# Substitution by substitution: a minibinder for an RrF2 family transcriptional regulator

The target is an RrF2 family transcriptional regulator from Hyphomicrobiales.

Target sequence: MISQRSRYALKALIHLARLGPGAARSTRLIAQNEQIPAAFLEQIMLDLKRAGFVSSKRGKEGGYQLDKLPEKLTLATILRQIDGPVAPLPCLSRTAYRRCEDCGDEATCGLRAILSETHEATLAILEKRTLAEAIARADLNSSELGAFGQDVFAGAFI

Starting binder sequence: EEYYLDDFLDERAEEYGYDAEEITDEEFDEFMYRYYDDYDFENFTLEDYEDFARRFIEFLRRNR

Folding the sequences together gives this model.
Amino acid sequence: MISQRSRYALKALIHLARLGPGAARSTRLIAQNEQIPAAFLEQIMLDLKRAGFVSSKRGKEGGYQLDKLPEKLTLATILRQIDGPVAPLPCLSRTAYRRCEDCGDEATCGLRAILSETHEATLAILEKRTLAEAIARADLNSSELGAFGQDVFAGAFI
Amino acid sequence: EEYYLDDFLDERAEEYGYDAEEITDEEFDEFMYRYYDDYDFENFTLEDYEDFARRFIEFLRRNR
């Protein structure tokens, strides 16, 4: 399960991406719209700024804006920044490999073999799906659900 | 009641005679990065806001 920090970070980044290029939004408005605790969001946004995902300016017209193209920002990059490695075992991490404390023989580890397959499938999505693609898929689902749901529910209420 | 950290810090700075509009992004960021690990921002209380603001005023005094 991804952390609450990662979930809020993703919500904030999606919020900024939907505003469009160069659009800035205050932490206050992001927190209000996304129902994120304001002080916690401030810390999250500073982490994202340090990582280069957002930039900010102070003042009346200030706020945060997305500093990466949503079509180039992968979900794996965001999650790794906030939560660290996404691998289910240390020996499966592509970015922070280490041996498990209780490892006998990595080459014959049944747990590693099983979780490797699951992890590779997960990475095939997380390392390829961009923020822009996640937003576009969500918009398609909402549009299809609305049109699809209206037709289905209208039939159900006959 | 929900407090907005930026507004809270600006109000306190003005109470101590600083012009909030003259606080630069670099100056604010430097303060935040120095101290933000000292607090539980997920459960930030009014006492935390007051303590954080006190540190901010000391930071401004030291840098002016």

Every structure and every verdict on binding below is a computational prediction, not a measurement.

## 1. D10S + I23K + M32L + Y49K

The first candidate changes D10 in helix 1, I23 in a loop, M32 in helix 2 and Y49 in helix 3 of the binder. Seemingly, the D10S + I23K + M32L + Y49K variant's affinity for the target is lower than that of the template, here the starting design. Neither sequence is placed on the target with any confidence, so no contact can explain the predicted drop. The set removes one acidic side chain and adds two lysines, but which change matters is unresolved. The starting design remains the template.

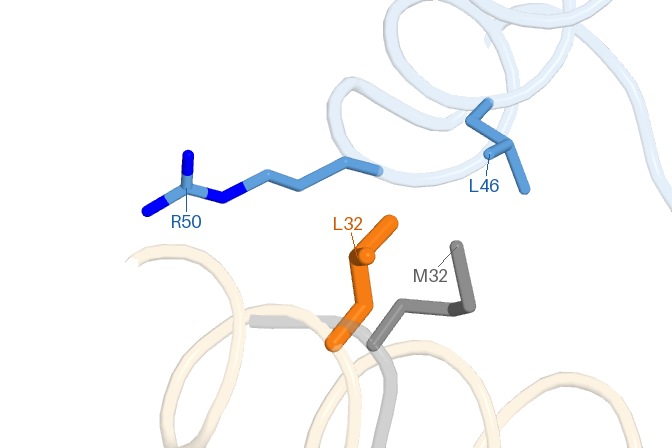
Close-up of M32L, with the old binder laid onto the new pose: old side chain gray, new one orange, and target residues L46 and R50 blue. Throughout, dashed lines are the polar contacts of just the one model drawn; the text counts only contacts that most of the models share.

## 2. I23Y + Y33E

This candidate pairs a loop substitution, I23Y, with a helix 2 substitution, Y33E. With both in place, affinity is predicted to be decreased relative to the template. I23Y exchanges an aliphatic side chain for a larger aromatic one, while Y33E exchanges an aromatic for a negative charge. There is still no reliable placement before or after, so the contacts cannot say which of the two hurts. The template does not change.

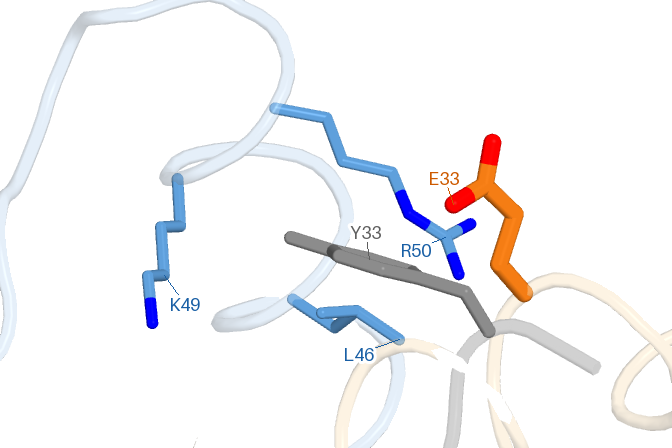
Close-up of Y33E, with target residues L46, K49 and R50.

## 3. F28M + F44Y

Here F28 in helix 2 becomes methionine and F44 in a loop becomes tyrosine. The F28M + F44Y variant, set against the template, is predicted to be a weaker binder of the target. Both substitutions are conservative in size: one gives up an aromatic ring, the other adds a hydroxyl. Without a trustworthy pose for either sequence, the cause stays open, and the starting design is kept.

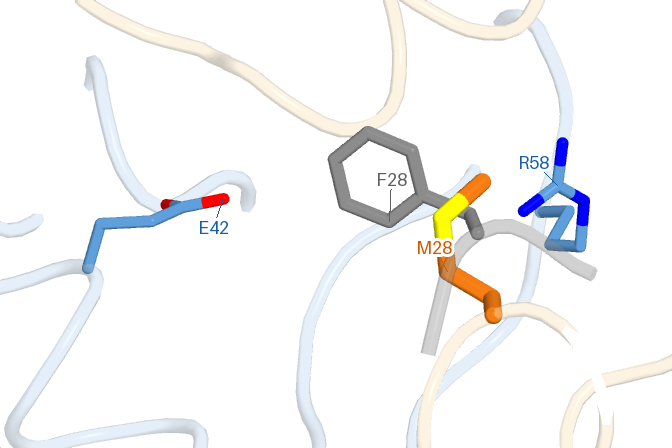
Close-up of F28M, with target residues E42 and R58.

## 4. F41Q + E42L

Two neighboring loop residues change together: F41 becomes polar glutamine, and E42 becomes nonpolar leucine. The predicted change in binding for F41Q + E42L is a decrease. The pair swaps the character of the two positions, moving the greasy side chain from 41 to 42. The modelled structures do not settle where this loop sits on the target, so neither half of the swap can be blamed. The template stands.

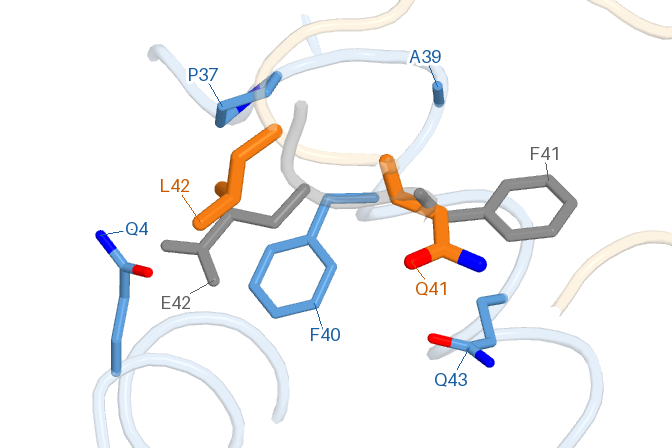
Close-up of F41Q and E42L, with target residues Q4, P37, A39, F40 and Q43.

## 5. L5D + Y33D

L5 in helix 1 and Y33 in helix 2 both become aspartate. Seemingly, the L5D + Y33D variant's affinity for the target is lower than the template's. Two nonpolar or aromatic side chains give way to short, charged ones on a binder that is already rich in acid. That may cost useful hydrophobic surface, but this is only an inference, since no dependable interface is predicted for either sequence. Neither substitution is carried forward.

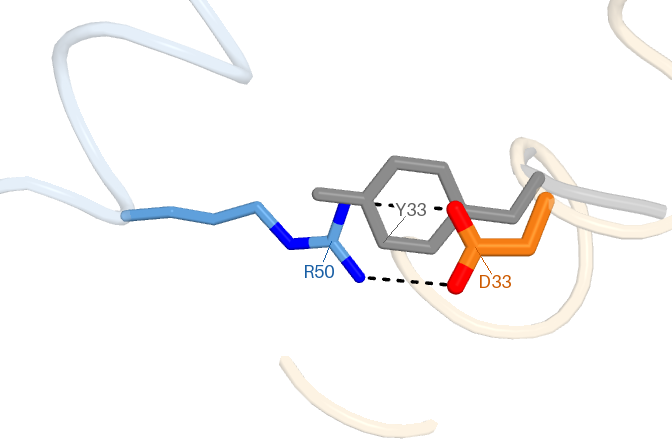
Close-up of Y33D, with the old binder laid onto the new pose and target residue R50 shown.

## 6. E42D + Y49F

This candidate shortens the acid at loop position 42 with E42D and removes a hydroxyl in helix 3 with Y49F. Its affinity is predicted to be decreased relative to the template. Position 42 keeps its negative charge and position 49 keeps its aromatic ring, so the chemistry changes little. The models offer no firm contacts that would account for the result. The starting design is still the template.

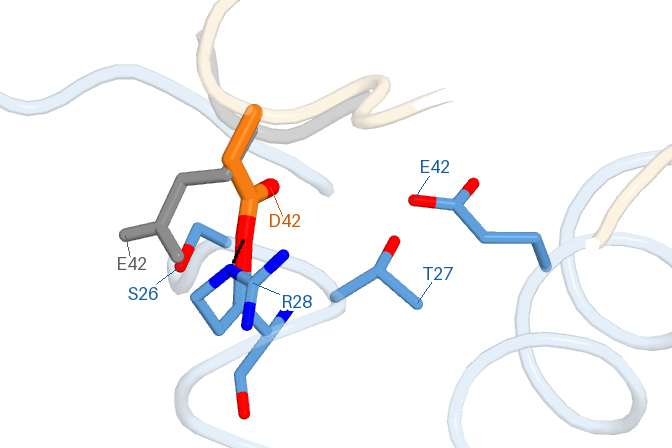
Close-up of E42D, with the old binder laid onto the new pose and target residues S26, T27, R28 and E42 shown.

## 7. F41Y + E42M

The same loop pair changes again, this time with F41 becoming tyrosine and E42 becoming methionine. The F41Y + E42M variant, set against the template, is predicted to be a far stronger binder of the target. It also has a confident pose, which the starting design lacks. Y41 lies against the target's A39, F40 and Q43, and its backbone hydrogen-bonds with the backbone of F40. M42 sits among the target's Q4, Y8, P37 and F40. A likely reason is that uncharged methionine suits this largely nonpolar pocket better than glutamate, although leucine at 42 did not help when it came with F41Q. The two substitutions are not separated, so they share the credit. Both enter the template.

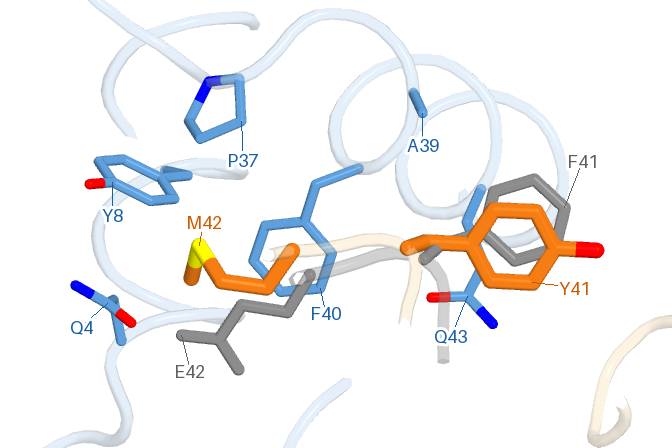
Close-up of F41Y and E42M, with target residues Q4, Y8, P37, A39, F40 and Q43.

## 8. E21Q + F28H + D29Y + Y49F

Four binder positions change: E21 in a loop, F28 and D29 in helix 2, and Y49 in helix 3. The predicted change in binding for E21Q + F28H + D29Y + Y49F is a large decrease, and the confident pose is lost. In the template, D29 forms a salt bridge with the target's K49 and also contacts L46, while F28 rests on E42. Y49 only grazes A39, and E21 has no lasting contact. Tyrosine cannot replace the charge of D29, which probably contributes, but four simultaneous changes prevent a firm assignment. The template is unchanged.

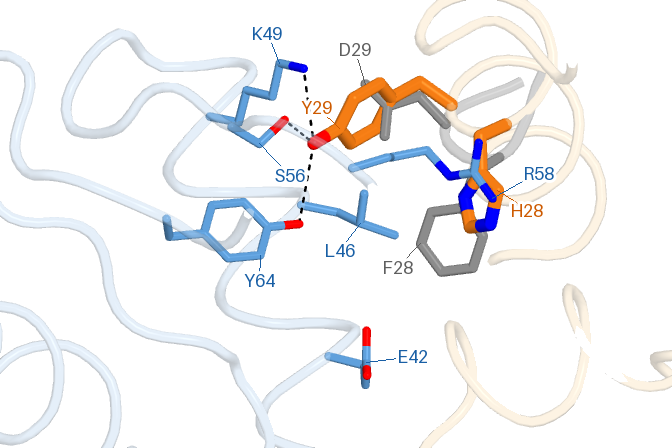
Close-up of D29Y and F28H, with target residues E42, L46, K49, S56, R58 and Y64.

## 9. M32D + F44Y

M32 in helix 2 becomes aspartate, and F44 in a loop becomes tyrosine. Seemingly, the M32D + F44Y variant's affinity for the target is far lower than the template's. Before the change, M32 contacts the target's E42 and F44 contacts A39; afterward, no confident pose remains. Aspartate at 32 would bring a negative charge toward the acidic E42, a plausible source of repulsion. F44Y may add to the loss, so the blame stays shared. Both substitutions are dropped.

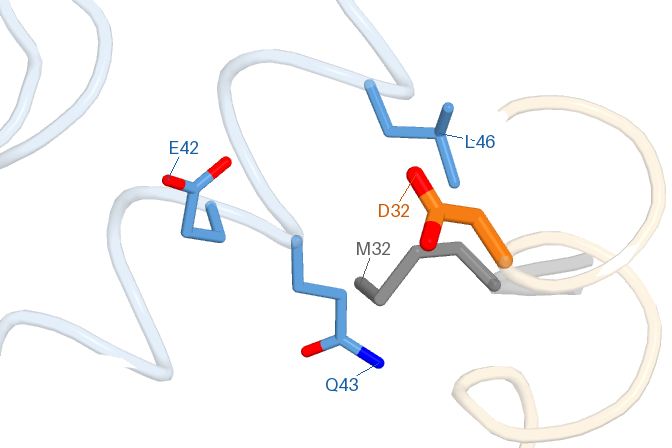
Close-up of M32D, with the variant laid onto the earlier design's pose and target residues E42, Q43 and L46 shown.

## 10. E2A + D10Q + I23F + F28L

This candidate alters E2 and I23 in loops, D10 in helix 1 and F28 in helix 2. Affinity is predicted to be greatly decreased relative to the template, and the binder no longer has a confident placement. The template's D10 forms a salt bridge with the target's R58. I23 touches that same arginine and hydrogen-bonds to it through its backbone, F28 contacts E42, and E2 makes no steady contact. Neutral glutamine cannot keep the D10 salt bridge, which may be part of the damage. The template carries on as before.

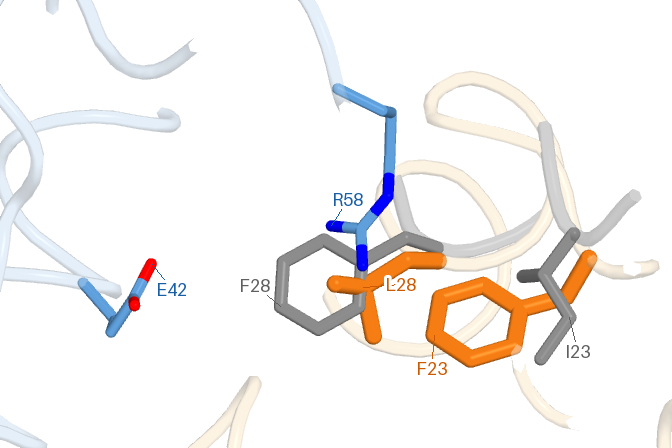
Close-up of I23F and F28L, with target residues E42 and R58.

## 11. D6R + F28R + Y33W + Y36N

The changes fall at D6 in helix 1, F28 and Y33 in helix 2, and Y36 in a loop. The D6R + F28R + Y33W + Y36N variant, set against the template, is predicted to be a weaker binder of the target, though it keeps a confident pose. D6 loses its salt bridge with the target's R58, and R28 no longer holds the contact F28 made with E42. W33 stays against L46 and R50 and adds D47. N36 keeps hydrogen bonds to Q43 and D47 but gives up contact with L46. Arginine at 6 puts like charge near R58, a probable cost. The template is retained.

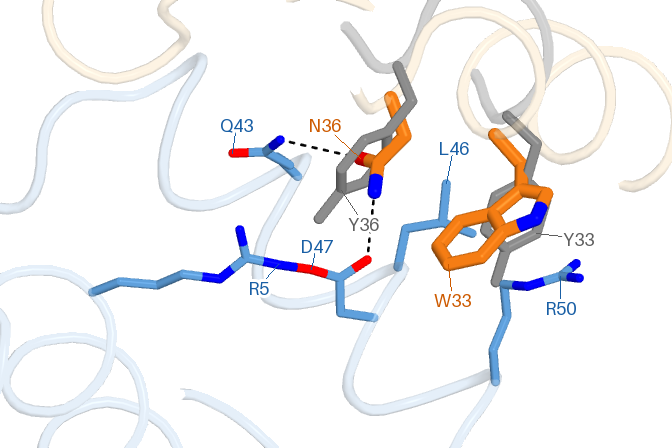
Close-up of Y36N and Y33W, with target residues R5, Q43, L46, D47 and R50.

## 12. E2Q + D6E + Y36R + F52L

E2 and Y36 lie in loops, D6 in helix 1 and F52 in helix 3. The predicted change in binding for E2Q + D6E + Y36R + F52L is an increase. E6 preserves the salt bridge with the target's R58 and adds further contact with it, despite sitting near the like-charged E42. Q2 gains only light contact with I36 and A38. R36, by contrast, gives up most of what Y36 had with Q43, L46 and D47, while position 52 touches nothing steadily in either version. Keeping an acid opposite R58 fits the result, but the contacts do not fully explain the gain. All four substitutions join the template.

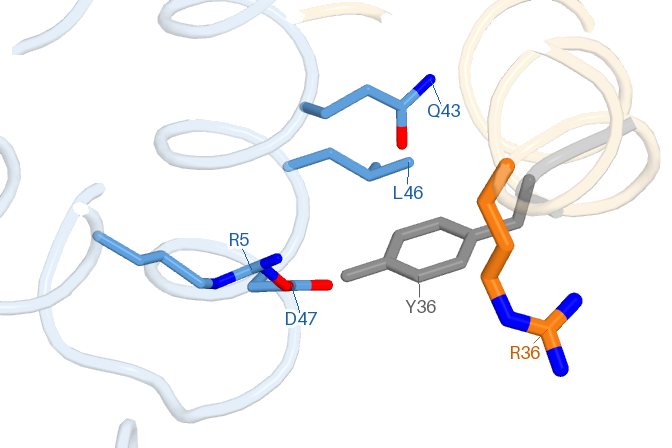
Close-up of Y36R, with target residues R5, Q43, L46 and D47.

## 13. Y4W + D10Q + M32R + Y33E

This set covers Y4 in a loop, D10 in helix 1, and M32 and Y33 in helix 2. Seemingly, the Y4W + D10Q + M32R + Y33E variant's affinity for the target is far lower than the template's, and confidence in the pose disappears. The template's Y4 contacts the target's R28 and A38 and hydrogen-bonds to Q32. D10 pairs with R58, M32 hydrogen-bonds to Q43 through its backbone, and Y33 rests on L46 and R50. Losing the acid at 10 again removes a partner for R58, a likely but not isolated contributor. Nothing is carried forward.

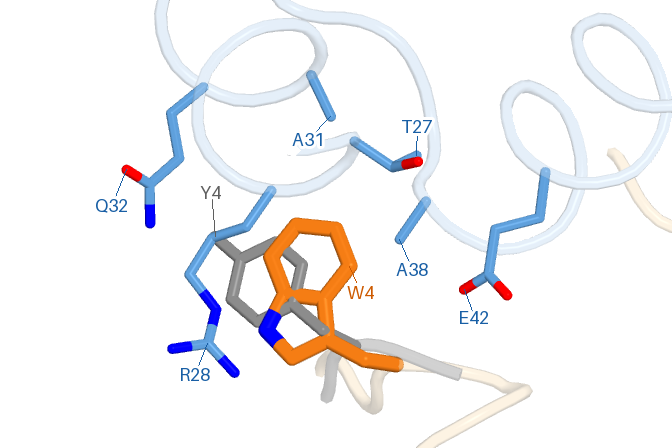
Close-up of Y4W, with target residues T27, R28, A31, Q32, A38 and E42.

## 14. L5I + E26D

Two mild substitutions come together: L5I in helix 1 and E26D in helix 2. Affinity is predicted to be increased relative to the template. L5 contacts the target's E42; I5 keeps that contact, adds A39, and hydrogen-bonds to E42 through its backbone. Position 26 has no steady contact with either acid. Elsewhere, E6 gains a backbone hydrogen bond to E42, while Y33 loses its contact with L46. Isoleucine keeps position 5 nonpolar, which probably suits A39, but E26D cannot be excluded as a contributor. Both substitutions are kept.

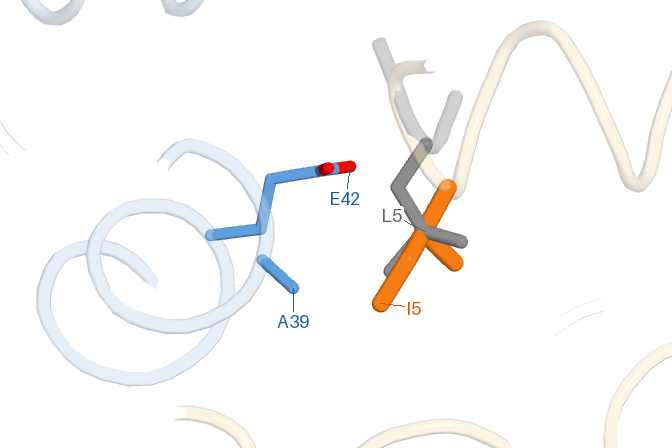
Close-up of L5I, with target residues A39 and E42.

## 15. F31L + Y41F

F31 in helix 2 becomes leucine, and Y41 in the loop returns to phenylalanine. The F31L + Y41F variant, set against the template, is predicted to be a far weaker binder of the target. Position 31 has no steady contact before or after. F41 still lies on the target's A39, F40 and Q43 and keeps its backbone pairing with F40, but the hydrogen bond from Y41 to Q43 is gone. Phenylalanine lacks the hydroxyl, which probably explains that loss, though perhaps not the full size of the drop. The template keeps Y41 and F31.

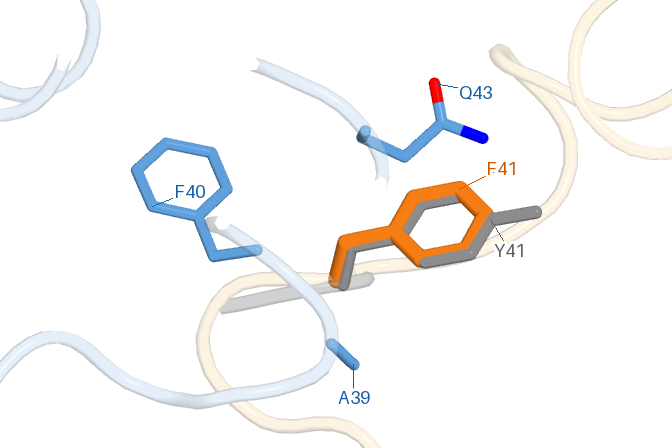
Close-up of Y41F, with target residues A39, F40 and Q43.

## 16. F8V + E21D

F8 in helix 1 becomes valine, and E21 in a loop becomes aspartate. The predicted change in binding for F8V + E21D is essentially none. Neither position makes steady contact with the target in either version, which is consistent with the flat result. With no gain to justify a change, the template stays as it is.

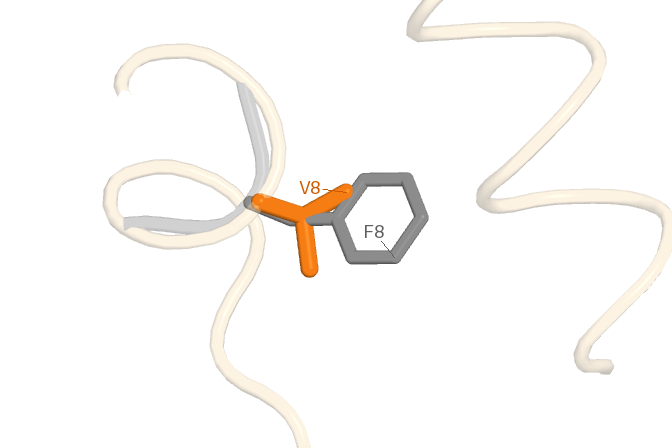
Close-up of F8V, where no target residue is close enough to be drawn.

## 17. Y33K + Y49W

Y33 in helix 2 becomes lysine, and Y49 in helix 3 becomes tryptophan. Seemingly, the Y33K + Y49W variant's affinity for the target is far lower than the template's, with no confident pose left. Y33 rests on the target's R50, and Y49 only brushes A39. Lysine would place a positive charge near the positive R50, a plausible problem, but the larger ring at 49 may also matter. Both substitutions are set aside.

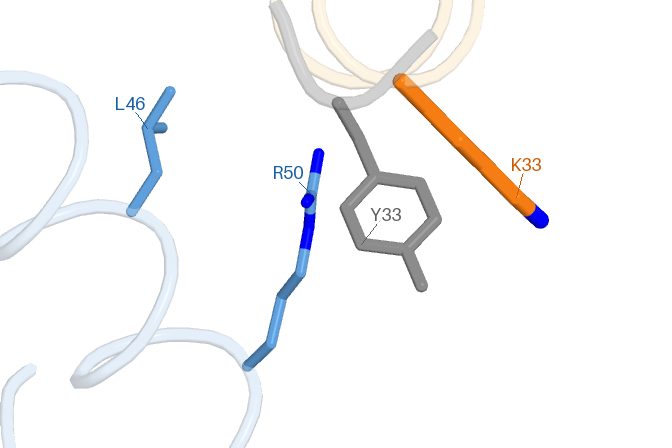
Close-up of Y33K, with target residues L46 and R50.

## 18. E6K + F28V + R36Q + F44Y

The last candidate changes E6 in helix 1, F28 in helix 2, and R36 and F44 in loops. Its affinity is predicted to be greatly decreased relative to the template. K6 loses the salt bridge with the target's R58 and hydrogen-bonds to Y64 instead. V28 keeps only slight contact with R58, and I23 loses both its contact and its backbone hydrogen bond there. Q36 lightly touches Q43, L46 and D47, while Y44 remains on A39. Reversing the charge at 6 near R58 is a likely contributor, alongside three other changes. The template is kept.

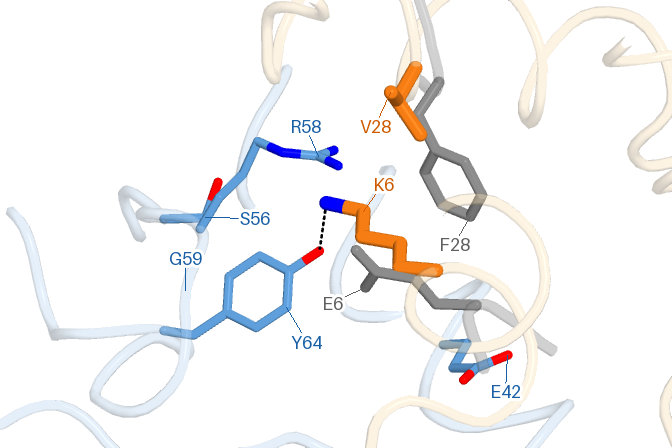
Close-up of E6K and F28V, with target residues E42, S56, R58, G59 and Y64.

## The final design

The best design is the template set by candidate 14, which combines F41Y, E42M, E2Q, D6E, Y36R, F52L, L5I and E26D. It is predicted to bind far better than the starting design, through a confident interface.

Final binder sequence: EQYYIEDFLDERAEEYGYDAEEITDDEFDEFMYRYRDDYDYMNFTLEDYEDLARRFIEFLRRNR

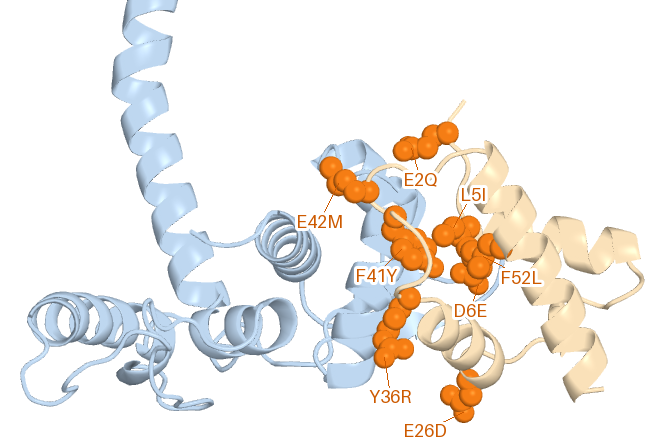
The whole final complex, with the target pale blue, the binder pale orange, and side chains that differ from the start shown as orange spheres.

## What this target wants from a binder

The predictions favor a nonpolar loop set against the target's A39, F40 and their neighbors. Tyrosine at binder position 41 and methionine at 42 arrive with the largest gain. Returning 41 to phenylalanine, alongside F31L, coincides with a large loss. At 42, glutamate, aspartate and leucine have not matched methionine, though leucine and aspartate were each tried with a partner.

They also favor acids facing the target's basic residues. D10 and E6 both pair with R58, D7 with R28, and D29 with K49. Every candidate that neutralizes D10 or D29, or makes position 6 basic, is predicted to be weaker, always with other changes present.

Around these charges, the favored side chains are nonpolar or aromatic: isoleucine at 5 and 23, phenylalanine at 28 and 44, methionine at 32, and tyrosine at 4 and 33. None of the replacements tried at 4, 23, 28, 32, 33 or 44 appears in an improved candidate, but none was tested alone.

What to avoid, on this evidence, is positive charge near R58 or R50, and added negative charge near E42 unless, like E6, it also reaches R58. Positions 8 and 21, which have no steady contact, look more tolerant.